Interviewer: The target is an ECF sigma factor: MAALCKSGYTMDTQHKAIRALLSSMAPTRAEEAVRRVGLPSDEETAVLAVDVHGRSCLQVAEQLYVSVDTVKRLRRSAYQKLQDEIYTTR

The starting binder is a nanobody: QLQLVESGGGLVQAGGSMRLSCAASGSISDYLMGWHRQAPGKQRELVAAIIGGGIYYDDSVKGRFTISRDNTKNTVYLQMNSLKVEDTAVYYCARLEADDDTAYLYWGQGTQVTVSS

Modelled complex:
């Protein structure tokens, strides 16, 4: 069953790839990779909490005093920046 | 039922090079493909991954390892240069997948790489 962090009916290819990548890294390595990007603090908090540490979007929404939809948008914005920094382009 | 078969492992001296191959039974072109390794007594760790034009390397191998793929042969490669004893491990090819809620991997059987000093 999908947890409280459903981002809609389908994830786009970019979102799926970043989520798969972060979940495949050791948590310490994933955290280092995310922090290296220099994301806005609310985006960094959302990605670290949800994608690295496995908290629900609802838990994070409560922590940040925002809606679940806002947590999802923060994560989506973060993923574009993570993609630009985590992958080596050729 | 995807099958992934790794090959190319063996014994090599430190400073040497080795190329691993992963043959897939199906198309890999739209998937995030990765190489993981597991050293004795350690947990399996992601080493490199590739999707489209995007490539990721763990910091421990950046500059020494190169991941690539040939979509016409459904094959992923890992070129390993400047090998160190700490690179000794079983190397696994994986197709990394996620949906909205979960992430999961399909694994090969692995190929042993042993780097002697």
């Amino acid at each position: 069953m999908a947890a409280l962090c459903k981002s809609g009916y389908t994830m786009d290819t970019q979102h799926k790839a970043i989520r798969a990548l972060l979940s495949s890294m050791a948590p310490t390595r994933a955290e280092e990779a995310v922090r290296r990007v220099g994301l806005p603090s609310d985006e960094e908090t959302a990605v670290l909490a949800v994608d690295v540490h496995g908290r629900s979007c609802l838990q994070v929404a409560e922590q940040l005093y925002v809606s679940v939809d806002t947590v999802k948008r923060l994560r989506r914005s973060a993923y574009q920046k993570l993609q630009d920094e985590i992958y080596t382009t050729r | 039922q995807l099958q992934l078969v790794e090959s190319g492992g063996g014994l090599v001296q430190a400073g040497g090079s080795m190329r691993l191959s992963c043959a897939a039974s199906g198309s890999i072109s739209d998937y995030l493909m990765g190489w993981h390794r597991q050293a004795p007594g350690k947990q399996r760790e992601l080493v490199a991954a590739i999707i489209g034009g995007g490539i990721y390397y763990d910091d421990s191998v950046k500059g020494r390892f190169t991941i690539s793929r040939d979509n016409t042969k459904n094959t992923v490669y890992l070129q390993m240069n400047s090998l160190k004893v700490e690179d000794t491990a079983v190397y696994y090819c994986a197709r990394l997948e996620a949906d909205d809620d979960t992430a999961y991997l399909y694994w090969g059987q692995g190929t042993q790489v042993t780097v002697s000093s």

Where do they meet?

Designer: Binder L32, I51 and Y56 cover a largely nonpolar target patch formed by A17, A20, L21, M25, I86 and Y87. Binder I55 pairs its backbone with target T88, while binder D58 and D59 form salt bridges with target R29 and R36. Numbering is sequential along each chain, not by an antibody scheme. All structures and outcomes here are computed predictions, not measurements.

Interviewer: What does L105->N in the binder's CDR3 do?

Designer: It is predicted to stabilize the complex greatly and becomes the running best. Both side chains only graze target S24, so the contacts don't explain the gain.

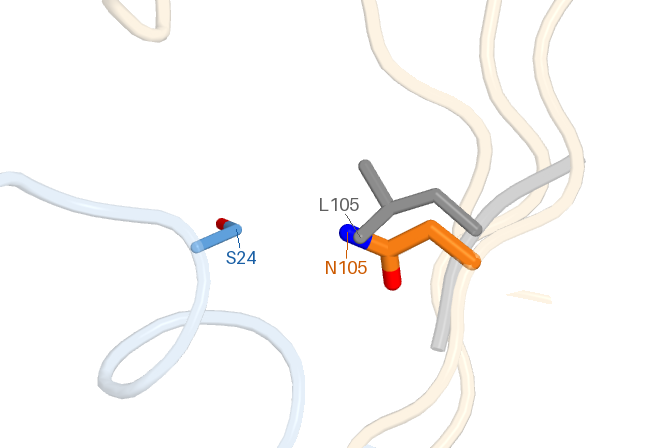
L105->N beside target S24, with the old side chain gray, the new one orange and the target blue. Dashes in these pictures mark polar contacts in a single prediction; the text follows the consensus of the predictions, so the two can differ.

Interviewer: And I55->T in CDR2?

Designer: Computed binding goes down, so isoleucine stays. The backbone pairing with target T88 survives, but contact with target R90 is lost. This position may prefer a nonpolar side chain.

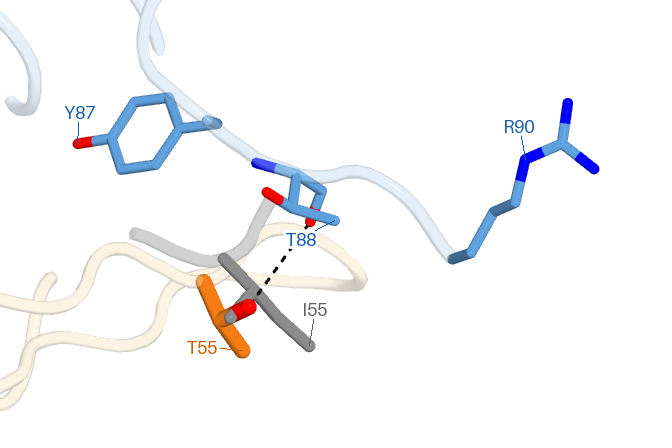
I55->T with target Y87, T88 and R90.

Interviewer: What about G52->A in the same loop?

Designer: The mutant scores about level with the running best and isn't kept. Glycine brushes target R90, and alanine finds no lasting contact.

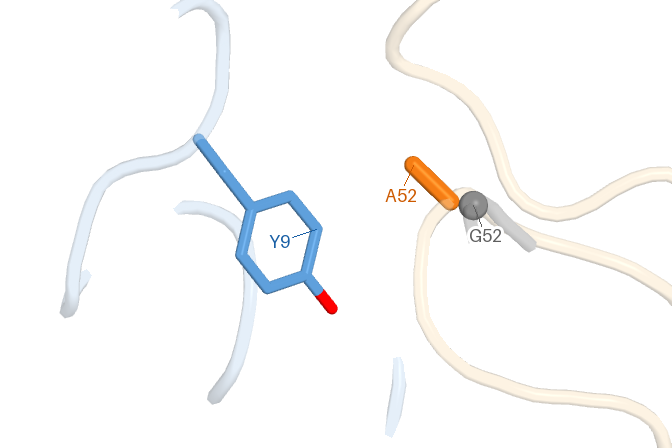
G52->A with target Y9.

Interviewer: And shortening its neighbour, I51->V?

Designer: Computed binding hardly moves, so I51 remains. Valine still meets target Y87 and also touches A17, suggesting that either branched side chain can cover this spot.

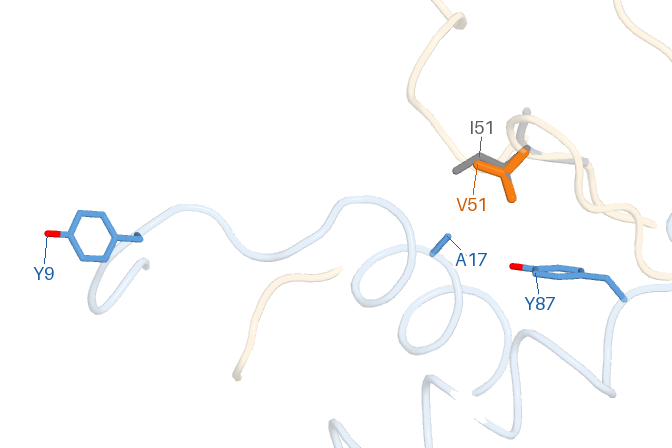
I51->V with target Y9, A17 and Y87.

Interviewer: How does G54->R in CDR2 fare?

Designer: It is predicted to bind better and joins N105 in the running best. Glycine scarcely reaches target Y87, whereas arginine lies against it. Elsewhere, binder H36 and Y57 gain hydrogen bonds to target S24 and T88, and binder L46 meets target M25. Arginine's long chain and flat, charged tip suit an aromatic neighbour, which may help seat the loop.

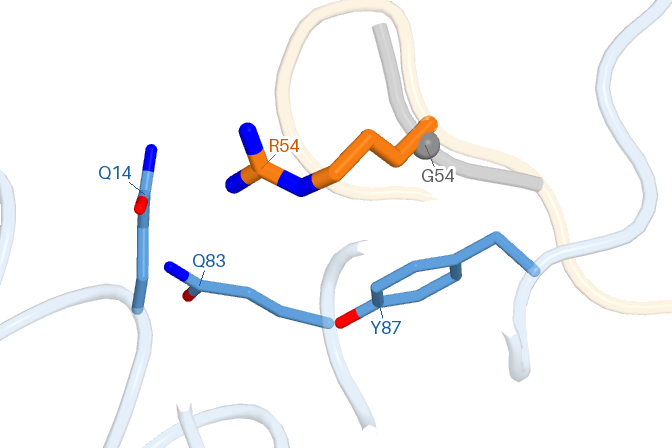
G54->R with target Q14, Q83 and Y87.

Interviewer: What happens with D58->W, further along CDR2?

Designer: Predicted binding is about the same, and aspartate stays. Tryptophan rests against target R29 in place of the salt bridge, and binder K62 no longer sits near the like charge of target R36. Gains and losses may cancel.

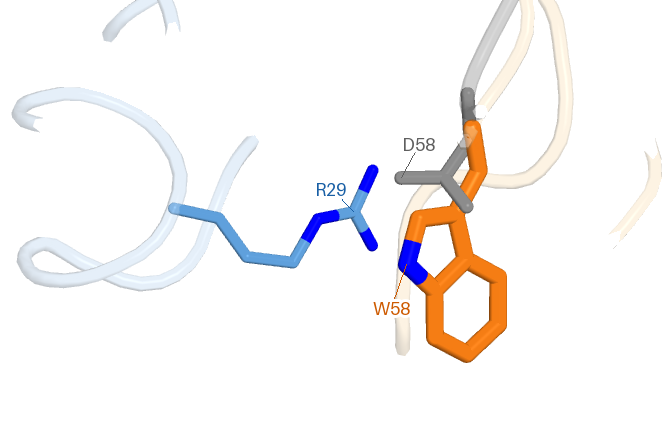
D58->W with target R29.

Interviewer: And R54->L?

Designer: It scores below the running best, so arginine stays. Leucine contacts target Y87 and Q83, but binder Y57 and K62 lose their contacts with target T88. Nonpolar contact alone seems not to replace what arginine offers.

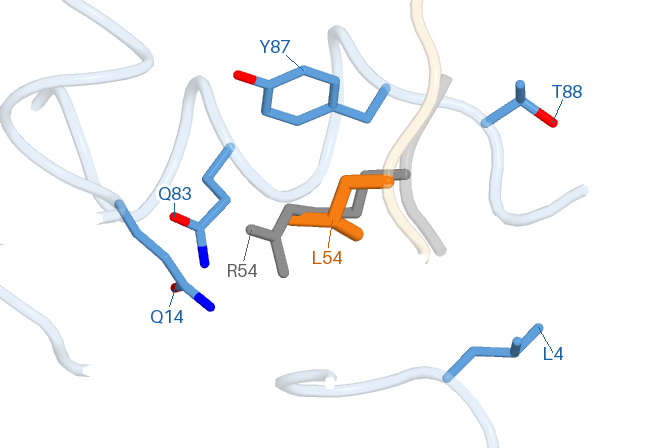
R54->L with target Q14, Q83, Y87 and T88.

Interviewer: What does Y56->S do in CDR2?

Designer: It is predicted to destabilize the complex severely and is dropped. Tyrosine spans target L21 and M25, while serine reaches only L21. Binder H36 also loses its hydrogen bond, and binder D59 its salt bridge. The ring probably both covers the hydrophobic patch and holds the nearby framework in place.

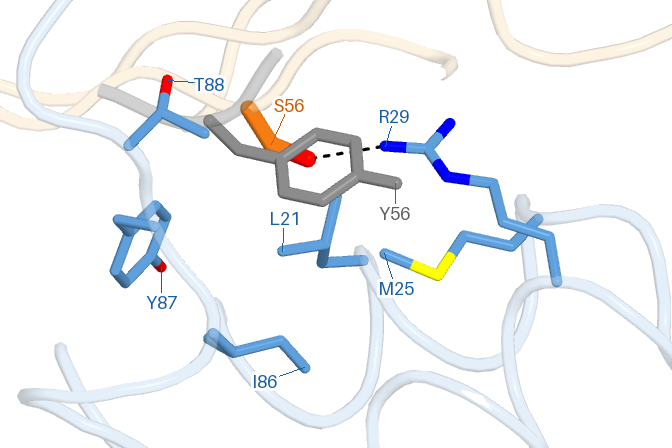
Y56->S with target L21, M25, I86 and Y87.

Interviewer: And T102->R in CDR3?

Designer: Computed binding is essentially unchanged, so T102 remains. Threonine only skims target R19, and arginine has no steady partner, so the position appears peripheral.

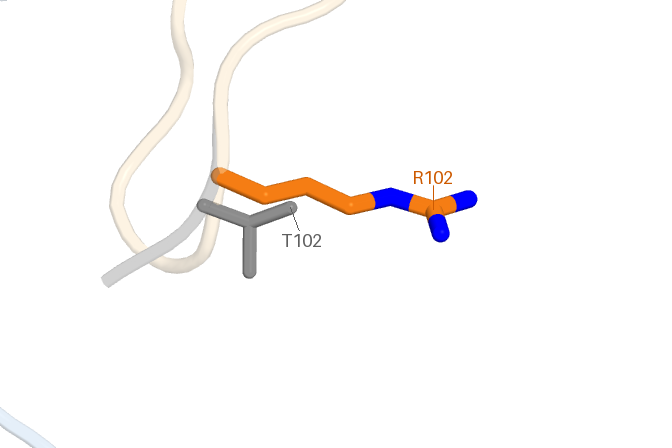
T102->R, with no target residue close enough to be drawn.

Interviewer: How about R54->K?

Designer: It roughly ties with the running best, which keeps arginine. Lysine preserves the contact with target Y87 and hydrogen bonds to the backbone of target Q83, though binder Y57 loses its bond to target T88. Leucine loses that bond too, so a long, positively charged side chain seems the likelier thing that matters.

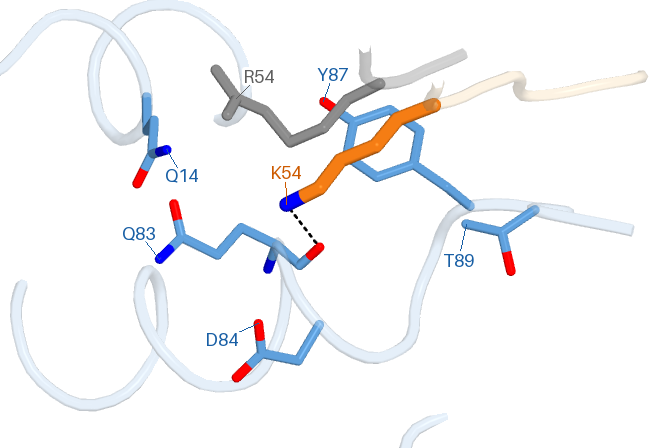
R54->K with target Q14, Q83, D84 and Y87.

Interviewer: In CDR1, what does L32->I do?

Designer: Computed binding goes down sharply, and leucine stays. Leucine touches A17, A20 and L21 on the target helix, but isoleucine keeps only A17. Binder Y56 also loses target L21, and binder H36 and L96 lose target S24. The isomers are equal in size, so branching nearer the backbone probably spoils the fit.

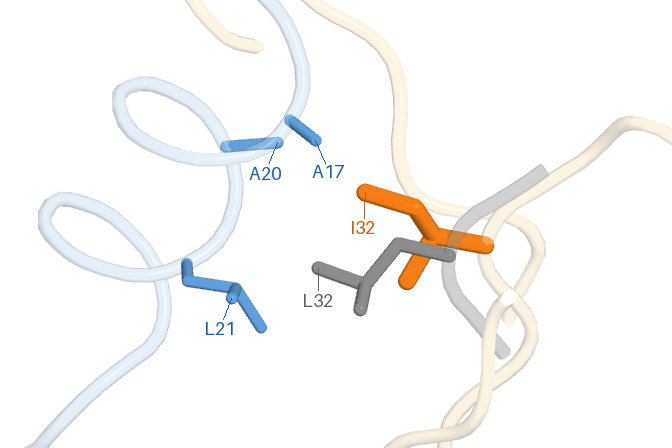
L32->I with target A17, A20 and L21.

Interviewer: And D100->S in CDR3?

Designer: The mutant is predicted to bind about as well and isn't carried forward. A backbone hydrogen bond to target R19 fades to a glancing contact, suggesting that it contributes little.

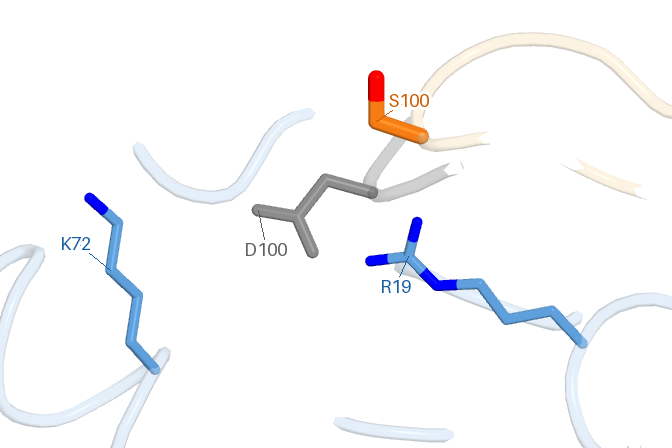
D100->S with target R19 and K72.

Interviewer: What about D100->E?

Designer: It scores on a par with the running best, so D100 stays. The longer acid keeps the backbone bond to target R19 and reaches target S7, with no evident benefit.

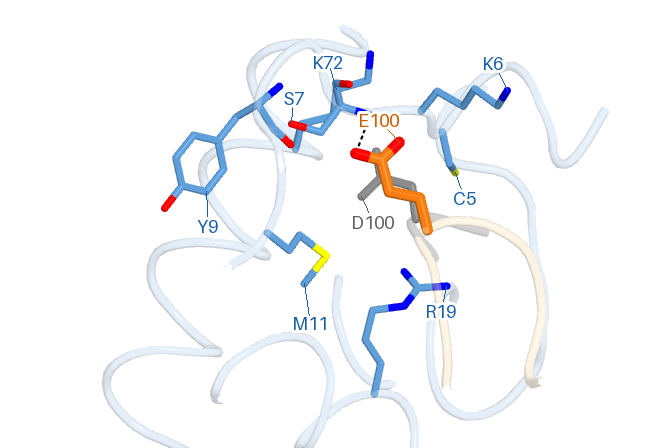
D100->E with target residues including S7, R19 and K72.

Interviewer: How does L32->W fare?

Designer: It is predicted to bind far worse and is set aside. Tryptophan hydrogen bonds to the backbone of target A17 and contacts A17, L21 and Y87, but loses A20. Binder I51, Y56 and H36 lose their contacts with target Y87, L21 and S24, respectively. The bulky ring seems to make its contacts at its neighbours' expense.

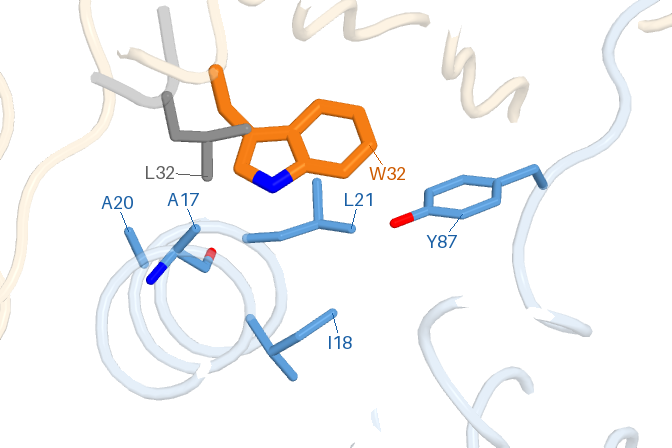
L32->W with target A17, A20, L21 and Y87.

Interviewer: And D100->F?

Designer: Computed binding stays about level, and the change isn't kept. Phenylalanine gives up the backbone bond to target R19 for one to R75, and nestles among target Y9, M11, K72, R75, R76 and Y79. Meanwhile binder H36 loses its hydrogen bond and binder D59 its salt bridge, which may offset the new surface.

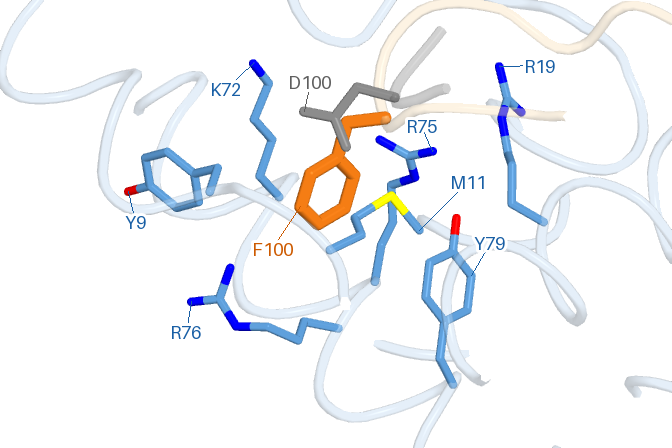
D100->F with target Y9, M11, R19, K72, R75, R76 and Y79.

Interviewer: What does I55->V do?

Designer: It scores about the same as the running best, so isoleucine stays. The backbone pairing with target T88 holds. Valine resembles threonine in shape, which hints that threonine's polarity causes its drop, although that mutant lacks R54.

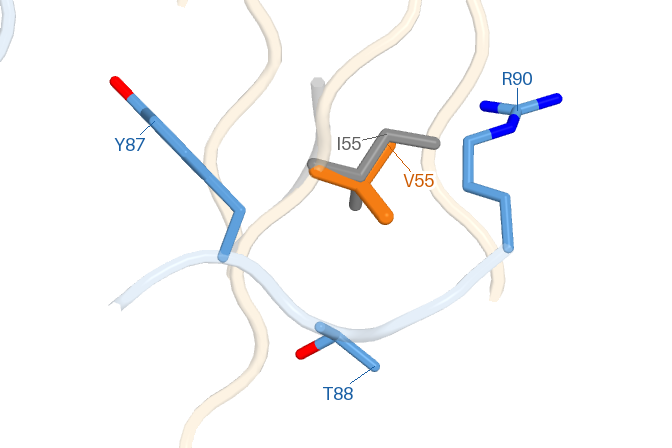
I55->V with target Y87, T88 and R90.

Interviewer: Which design is best overall?

Designer: The one carrying L105->N and G54->R, predicted to bind far better than the start: QLQLVESGGGLVQAGGSMRLSCAASGSISDYLMGWHRQAPGKQRELVAAIIGGRIYYDDSVKGRFTISRDNTKNTVYLQMNSLKVEDTAVYYCARLEADDDTAYNYWGQGTQVTVSS

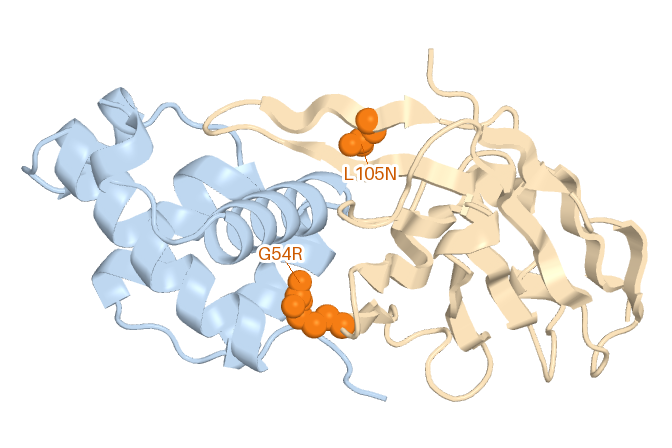
The final complex, with the target pale blue, the binder pale orange and the changed side chains, R54 and N105, as orange spheres.

Interviewer: So what does this target want from a binder?

Designer: The predictions favor a closely fitted hydrophobic centre, with binder L32 against target A17, A20 and L21, and binder Y56 across target L21 and M25. Beside target Y87 and T88, they favor arginine or lysine at binder position 54, and isoleucine or valine at 51 and 55. They strongly prefer asparagine to leucine at 105, for reasons the contacts don't reveal.

The changes at binder positions 52, 58, 100 and 102 make little predicted difference, even when they add contacts. The predictions count against leucine or glycine at 54 and threonine at 55, and heavily against reshaping or enlarging L32 or removing the ring of Y56.